# Editing an antibody Fv against bacterial Ppd6

The target, Ppd6: MDLTDQRVVFTGTLQQMTRTQAIGLVHSLNGHCQSSVTSKTNFLVCGQYSKSLFDDSLYTKKEQTARDLIALGHEITILSEVEFYALISQQLKEWQRYL

The starting Fv, numbered sequentially along each chain: VH: QVQLVQSGAEVKKPGSSVKVSCKASGGTVSSSIFSWVRQAPGQGLEWMGWIAISIGEANYAQKFQGRVIITADESSNTAYMELNSLKSEDTAVYYCAKAQVIPDKEPPGHYMLVWGIWGQGTMVTVSS VL: DIVLTQTPLSLPVSLGDQASISCRSSQSLLSSNGITNLHWYLQKPGQSPKLLIYKVSDRDSGVPDRFSGSGSGTDFTLKISRVEAEDLGVYFCSQFKPNQPITFGAGTKLELK

A model of the two together, with the target as the first chain:
Amino acid sequence: MDLTDQRVVFTGTLQQMTRTQAIGLVHSLNGHCQSSVTSKTNFLVCGQYSKSLFDDSLYTKKEQTARDLIALGHEITILSEVEFYALISQQLKEWQRYL
Amino acid sequence: QVQLVQSGAEVKKPGSSVKVSCKASGGTVSSSIFSWVRQAPGQGLEWMGWIAISIGEANYAQKFQGRVIITADESSNTAYMELNSLKSEDTAVYYCAKAQVIPDKEPPGHYMLVWGIWGQGTMVTVSS
Amino acid sequence: DIVLTQTPLSLPVSLGDQASISCRSSQSLLSSNGITNLHWYLQKPGQSPKLLIYKVSDRDSGVPDRFSGSGSGTDFTLKISRVEAEDLGVYFCSQFKPNQPITFGAGTKLELK
């Protein structure tokens, strides 16, 4: 499991990098970024978000959409920021192993 | 504590259409998916279709393809079911149900739909 | 579509009896994610269906422990250890397997002898 040919969506704020940097990283690992969650999305990477005073939803809109799609039988993997880096680290180790 | 409130009973003539509403209010919801199920007098339950508001996608049981239109208004958290070309055999109580996604807090996890929240039902009578 | 066959269709009981209701599926309800998508509902006269048991054996909030569900694959059972008056009504099994139409069993009427 790696990012090659995978469709990635980001939601919330990443602590370690900007959205632009995260998108570039996905592209460097031969993945693709999307601006919204669809039935074709493979990964949703969840950063942090703040609830507004007028919205007490437990999840971002993208998170709710991903959860609905998974429950309907779509193969989407929801990742924390830490899990996102773990996946990338594993992919880079595989590249190194076959040089 | 989520409640589903449906529109009132209707009496219709054959060949006409009916549109039933279902408004969700109160509580915290984990899913945007509504389902419509009907029950003819003295009969069992028959699934008609679902809509996922967050996706903008609807799915219909094959029996109702071409006659049913399920829509929603995200701002009011209301689902609608419209059934066209009514026949006497469409006389039934029409229920909406709202999904919960289980487990709703454990990613990565296994998720499934559970239809645990039901409206009070809307009686639709089709007679000439 | 997945067909759910319930037996019996009518189950006369005395209060305090144990009751057992069977649901058989035309195909396995085990999905690829390891979840078995079989659920039980009770519909009392004049009311909407109410969820009792989901995922074969998990009781919904507020459901008494005299209700238990079991089974696997295609064969499932709902048991009531001591029937009370409030348990009377029609019991439906249902399946919500992903990528399948939602279907229900025909129902089992639990009624007094």
């Amino acid at each position: 499991m790696d990012l090659t040919d995978q469709r990635v969506v980001f939601t919330g704020t990443l602590q370690q990098m900007t959205r632009t940097q995260a998108i570039g990283l996905v592209h460097s690992l031969n993945g693709h970024c999307q601006s919204s969650v669809t039935s074709k999305t493979n990964f949703l990477v969840c950063g942090q978000y703040s609830k507004s005073l007028f919205d007490d939803s437990l999840y971002t809109k993208k998170e709710q959409t991903a959860r609905d799609l998974i429950a309907l039988g779509h193969e989407i993997t929801i990742l924390s920021e830490v899990e996102f880096y773990a996946l990338i680290s594993q992919q880079l180790k595989e590249w190194q192993r076959y040089l | 504590q989520v409640q589903l409130v449906q529109s009132g009973a209707e009496v219709k003539k054959p060949g006409s259409s009916v549109k039933v509403s279902c408004k969700a209010s109160g509580g915290t919801v984990s899913s945007s998916i509504f389902s419509w199920v009907r029950q003819a007098p003295g009969q069992g339950l028959e699934w008609m279709g679902w809509i996922a508001i967050s996706i903008g996608e609807a799915n219909y049981a094959q029996k109702f393809q071409g006659r049913v239109i399920i829509t929603a208004d995200e701002s009011s958290n209301t689902a609608y079911m419209e059934l066209n070309s009514l026949k006497s055999e469409d006389t039934a109580v029409y229920y909406c149900a709202k999904a919960q996604v289980i487990p709703d807090k454990e990613p990565p996890g296994h998720y499934m739909l559970v239809w645990g929240i039901w409206g009070q039902g809307t009686m639709v009578t089709v007679s000439s | 579509d997945i067909v759910l066959t319930q037996t019996p269709l009518s189950l006369p009981v005395s209060l305090g009896d144990q009751a057992s209701i069977s649901c058989r599926s035309s195909q396995s309800l085990l999905s690829s994610n390891g979840i078995t998508n079989l659920h039980w509902y009770l519909q009392k006269p004049g009311q909407s269906p109410k969820l009792l048991i989901y995922k074969v054996s998990d009781r919904d909030s507020g459901v008494p422990d005299r209700f238990s569900g079991s089974g696997s694959g295609t064969d499932f059972t709902l048991k009531i250890s001591r029937v009370e008056a409030e348990d009377l009504g029609v019991y439906f099994c249902s399946q919500f397997k992903p990528n399948q139409p939602i279907t229900f069993g025909a129902g089992t009427k639990l009624e007094l002898k």

Nothing here was measured; every structure and every effect on binding was predicted.

## Mutant 1

Let's talk about heavy-chain T28L/S31T/L113D. It hurt predicted binding. Ser31 had hydrogen-bonded to target Asp68, and Leu113 had rested against target Ala71 and Leu72. The mutant could not be placed reliably, but a carboxylate probably suited that nonpolar patch poorly.

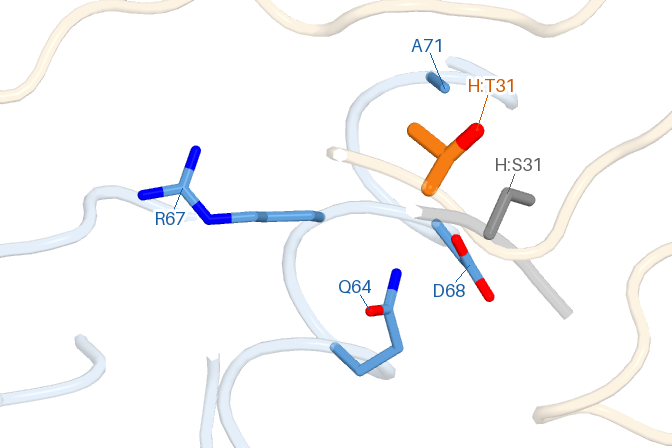
Heavy-chain S31T near target Arg67 and Asp68, with the old side chain gray, the new one orange and target residues blue. The close-ups each come from a single predicted structure, whose polar contacts are dashed; a bond that most other predictions lack is treated as absent in the text.

## Mutant 2

Against the working design, still the starting Fv, heavy-chain S32R/K105P roughly tied on predicted affinity and was set aside. Arg32 kept the backbone hydrogen bond to target Asp68 but traded serine's other bond for one to target Gln64. Its positive charge also approached target Lys61, perhaps offsetting any gain. Pro105 made no lasting contact.

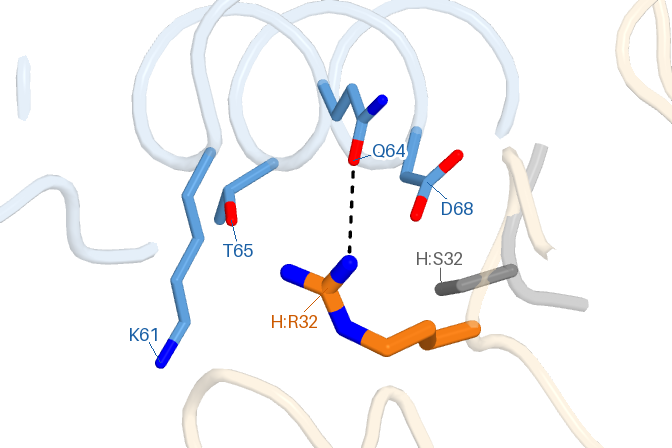
Heavy-chain S32R beside target Lys61, Gln64 and Asp68.

## Mutant 3

Heavy-chain S32L/I33M/L113K, placed in the working design, shifted predicted binding sharply for the worse. Ile33 and Leu113 had both touched target Leu72, while Ser32 had bonded to target Asp68. No trustworthy pose emerged, so the cost of burying lysine remained only a plausible explanation.

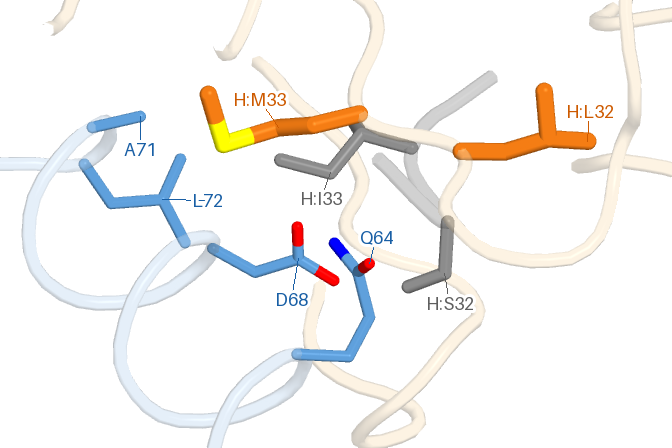
Heavy-chain S32L/I33M near target Asp68, Ala71 and Leu72.

## Mutant 4

Now take heavy-chain S32R/Y111L. It helped predicted binding and became the working design. Leu111 covered target Arg67, Ile70 and Ala71, as tyrosine had, and Arg32 kept only the backbone bond to target Asp68. Heavy-chain Val29 gained a backbone hydrogen bond to target Ser57, while heavy-chain Glu74 lost its salt bridge to target Lys61. Shedding tyrosine's hydroxyl may have suited a largely nonpolar patch, though neither edit was tested alone.

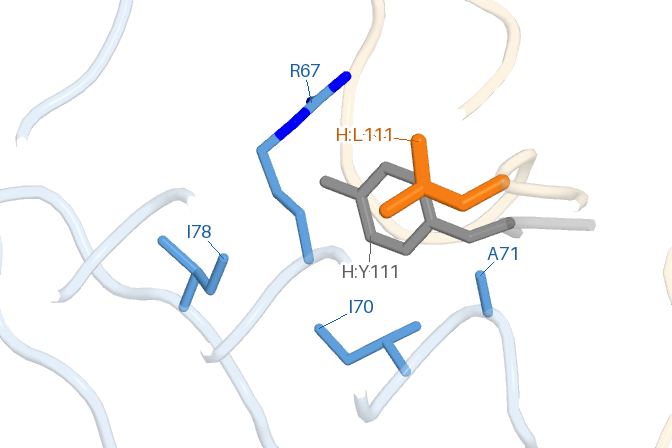
Heavy-chain Y111L against target Arg67, Ile70 and Ala71.

## Mutant 5

Against that new working design, heavy-chain S31H/E57L lost on predicted affinity. His31 still bonded to target Asp68, but Leu57 could not replace glutamate's hydrogen bond to target His74. Heavy-chain Arg32 and Ser54 also lost their bonds to target Asp68 and Thr65, which apparently outweighed gains elsewhere.

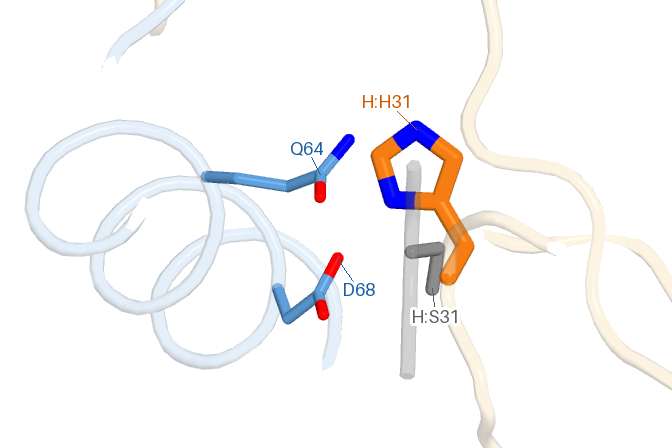
Heavy-chain S31H beside target Gln64 and Asp68.

## Mutant 6

Heavy-chain R32L/K105P with light-chain N99G moved modelled binding unfavorably. Leu32 preserved the backbone bond to target Asp68. However, Pro105 gave up lysine's packing against target Leu58, and Gly99 lost a glancing touch on target Leu72 and Gly73. Those small losses may have added up.

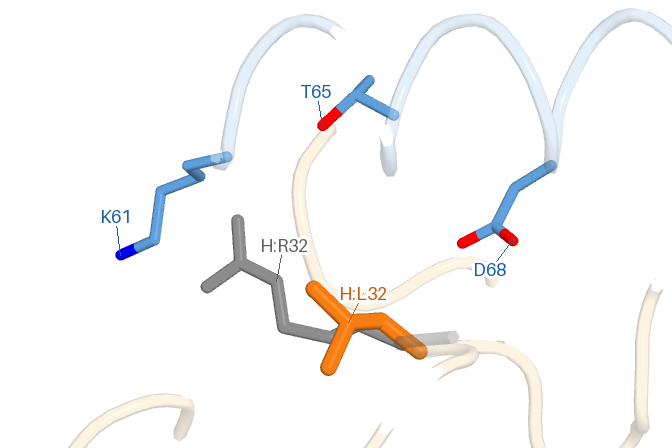
Heavy-chain R32L near target Lys61, Thr65 and Asp68.

## Mutant 7

Consider heavy-chain V29S/L111F. It weakened predicted binding. Phe111 reached one more target residue, Ile78, but Ser29 let go of target Ser57, Lys61 and Gln64. Removing valine while it was so well engaged probably cost more than the ring returned.

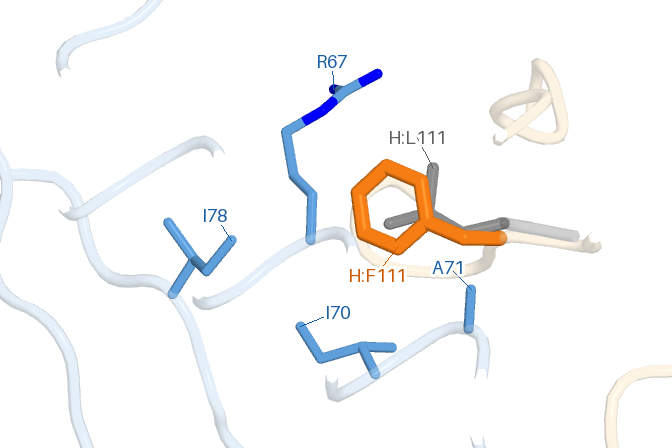
Heavy-chain L111F with target Arg67, Ile70, Ala71 and Ile78.

## Mutant 8

Heavy-chain R32K/S54R/D104T trailed the working design on computed affinity. Arg54 formed a salt bridge with target Asp68 and bonded to target Gln64 instead of Thr65. Meanwhile, positions 32 and 104 lost their backbone bonds to target Asp68 and Tyr59. An attractive charge pair was apparently insufficient compensation.

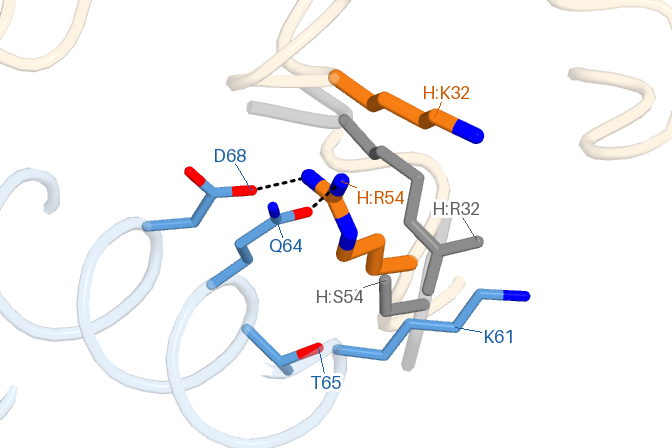
Heavy-chain R32K/S54R around target Gln64, Thr65 and Asp68.

## Mutant 9

Heavy-chain L111F with light-chain F96Y, placed in the working design, lowered predicted affinity. Phe111 again reached target Ile78, but Tyr96 only grazed target Leu72, where phenylalanine had packed. The added hydroxyl found no target partner in this setting, which may explain the loss.

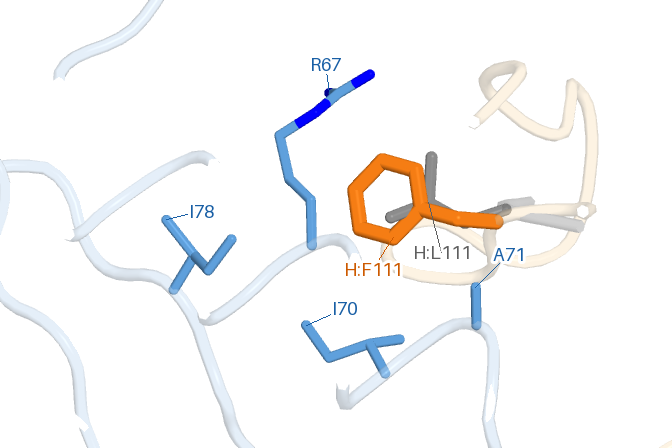
Heavy-chain L111F facing target Ile70, Ala71 and Ile78.

## Mutant 10

Let's turn to heavy-chain G27R/I33T/L113W. It badly hurt predicted binding. Gly27 had made no stable contact, but Ile33 and Leu113 had shared target Leu72. Making one smaller and polar and the other much bulkier probably spoiled that fit, although no dependable structure showed how.

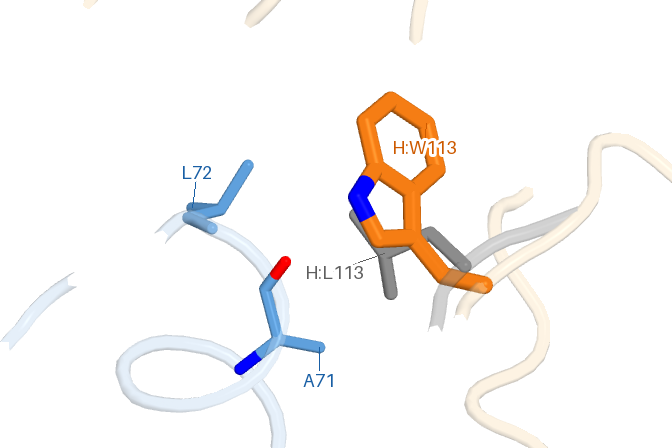
Heavy-chain L113W, overlaid on the working design's pose, by target Ala71 and Leu72.

## Mutant 11

Against the working design, heavy-chain S31H/R32E/W50Y lost on modelled affinity. His31 still bonded to target Asp68, and Tyr50 still met target Leu72. Glu32, however, lost the backbone bond to that aspartate, plausibly because the two negative charges repelled each other.

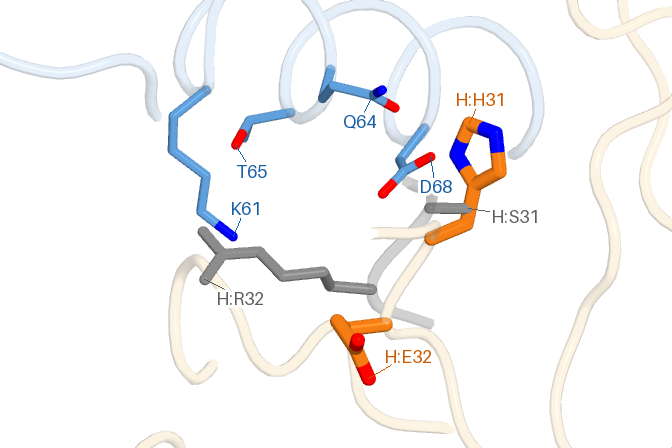
Heavy-chain S31H/R32E near target Lys61, Gln64 and Asp68.

## Mutant 12

Heavy-chain A52L/A58T/L111F shifted predicted binding favorably, and all three edits were carried forward. Ala52 had hardly reached the target, whereas Leu52 packed against its Asp68 and Leu69. Phe111 covered the same residues as leucine, and Thr58 stayed out of contact. Filling space at 52 seemed the likeliest contribution, though light-chain Asn99 also gained a bond to the backbone of target Gly73.

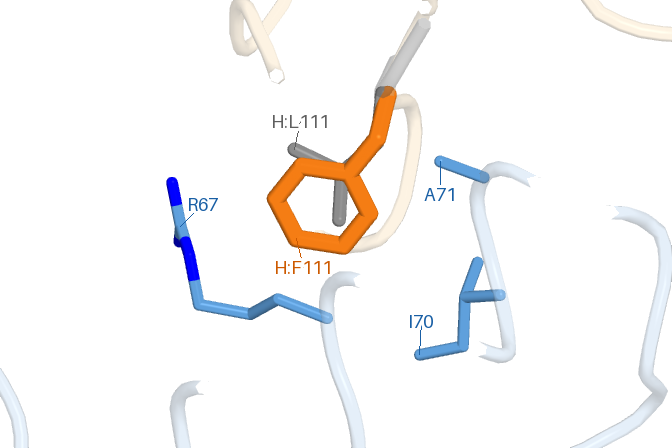
Heavy-chain L111F beside target Arg67, Ile70 and Ala71.

## Mutant 13

Next came heavy-chain W50Y/L52M with light-chain P98L. It hurt predicted binding. Tyr50 kept target Leu72, Met52 added target Thr65 to leucine's contacts, and Leu98 remained peripheral. Light-chain Asn99 released target Gly73, but otherwise the contacts explained little.

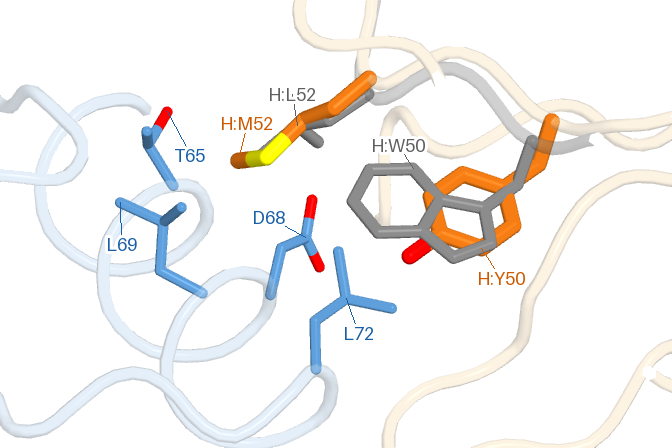
Heavy-chain W50Y/L52M with target Thr65, Asp68, Leu69 and Leu72.

## Mutant 14

Heavy-chain V29S with light-chain Q100Y came out about level on predicted affinity, so the working design stood. By now Val29 only brushed target Ser57, so there was presumably little to lose. Serine's contacts were similarly faint, and position 100 engaged the target with neither side chain.

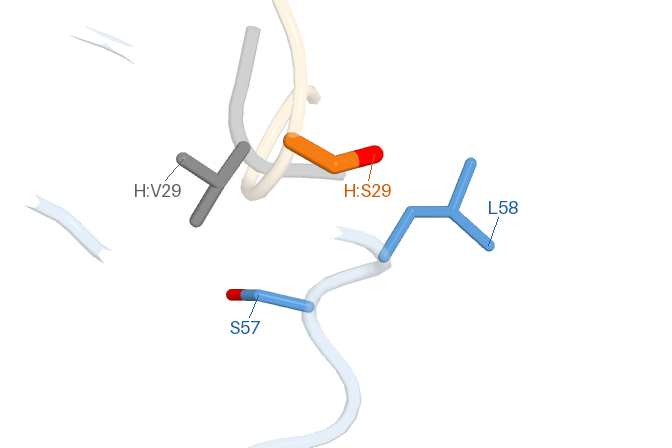
Heavy-chain V29S near target Ser57 and Leu58.

## Mutant 15

Heavy-chain S31R/W50Y/E57I, placed in the working design, pushed predicted affinity far down. Arg31 made a salt bridge with target Asp68 and Tyr50 retained target Leu72, but Ile57 forfeited hydrogen bonds to target Ser39 and His74. Heavy-chain Arg32, Val101 and Phe111 each lost a contact along the target helix, suggesting that the interface had been unsettled more widely.

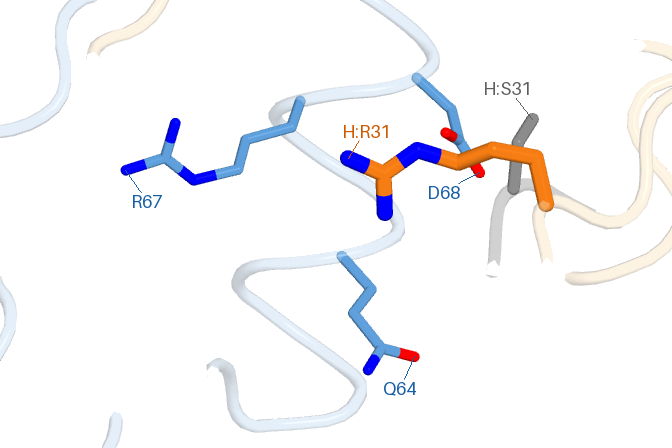
Heavy-chain S31R beside target Gln64, Arg67 and Asp68.

## Mutant 16

Now consider heavy-chain E57P/F111L/L113E. It greatly weakened predicted binding. The edits removed Glu57's hydrogen-bonding side chain and put a charge where Leu113 had met target Ala71 and Leu72. Leu111 had been acceptable earlier, so suspicion fell on the other two edits, with no reliable pose to check.

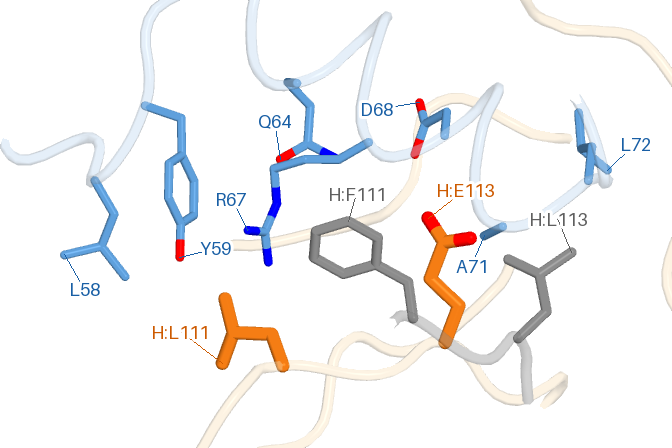
Heavy-chain F111L/L113E, overlaid on the working design's pose, near target Arg67, Ala71 and Leu72.

## Mutant 17

Against the working design, heavy-chain V29S/P107H with light-chain F96Y won on predicted affinity and was kept. Ser29 and Tyr96 packed against target Leu58 and Leu72, respectively, and hydrogen-bonded to their backbones. His107 made no persistent contact. Both hydroxyls had appeared in losing mutants without these bonds, so their value probably depended on surroundings that let them reach a partner.

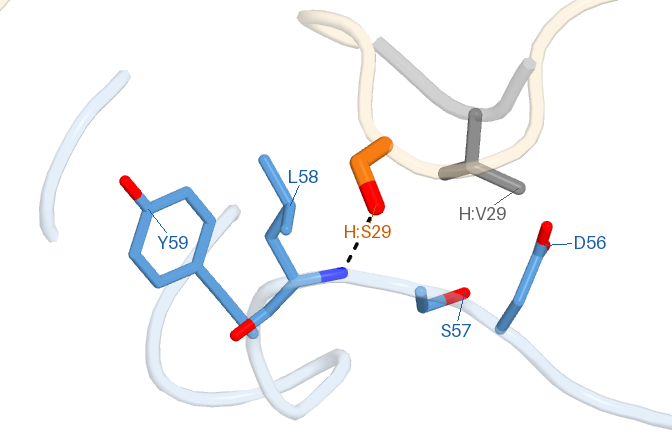
Heavy-chain V29S by target Asp56, Ser57, Leu58 and Tyr59.

## What the predictions favored

The best design overall: VH: QVQLVQSGAEVKKPGSSVKVSCKASGGTSSSRIFSWVRQAPGQGLEWMGWILISIGETNYAQKFQGRVIITADESSNTAYMELNSLKSEDTAVYYCAKAQVIPDKEHPGHFMLVWGIWGQGTMVTVSS VL: DIVLTQTPLSLPVSLGDQASISCRSSQSLLSSNGITNLHWYLQKPGQSPKLLIYKVSDRDSGVPDRFSGSGSGTDFTLKISRVEAEDLGVYFCSQYKPNQPITFGAGTKLELK

It carried heavy-chain V29S/S32R/A52L/A58T/P107H/Y111F and light-chain F96Y, and was predicted to bind far better than the start, with a confidently modelled interface.

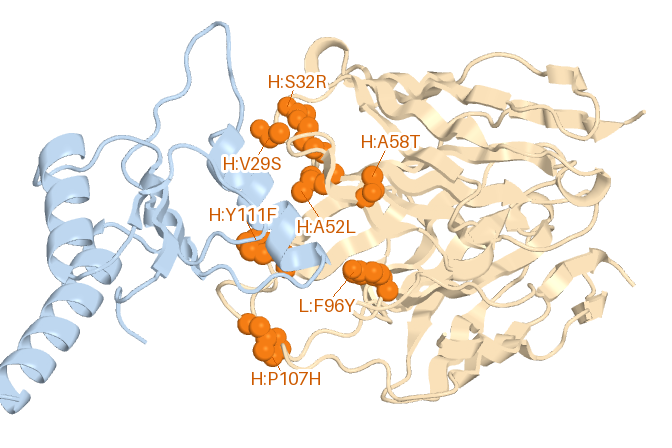
The final complex, with Ppd6 pale blue, the Fv pale orange and side chains differing from the start as orange spheres.

The predictions favored hydrophobic cover for the target helix from Arg67 to Leu72. Heavy-chain Ile33, Trp50, Leu52 and Leu113, with light-chain Tyr96, surrounded target Leu72. Heavy-chain Ile55 met target Leu69, while heavy-chain Val101 and Phe111 covered target Arg67 and Ala71.

Around that core, they favored well-placed polar groups. On the heavy chain, small hydroxyl residues at 28, 29, 31 and 54 bonded to target Asp56, Leu58, Asp68 and Thr65, respectively, and position 32 added a backbone bond to target Asp68. Heavy-chain glutamates at 57 and 74 paired with target His74 and Lys61.

The warnings all came from combined edits. On the heavy chain, the predictions argued against charge or great bulk at 113, replacing Ile33 or Trp50, enlarging Ser31, and making 57 nonpolar. Neither mutant that added a salt bridge to target Asp68 improved predicted binding, so preserving the existing hydrogen bonds there looked the safer choice.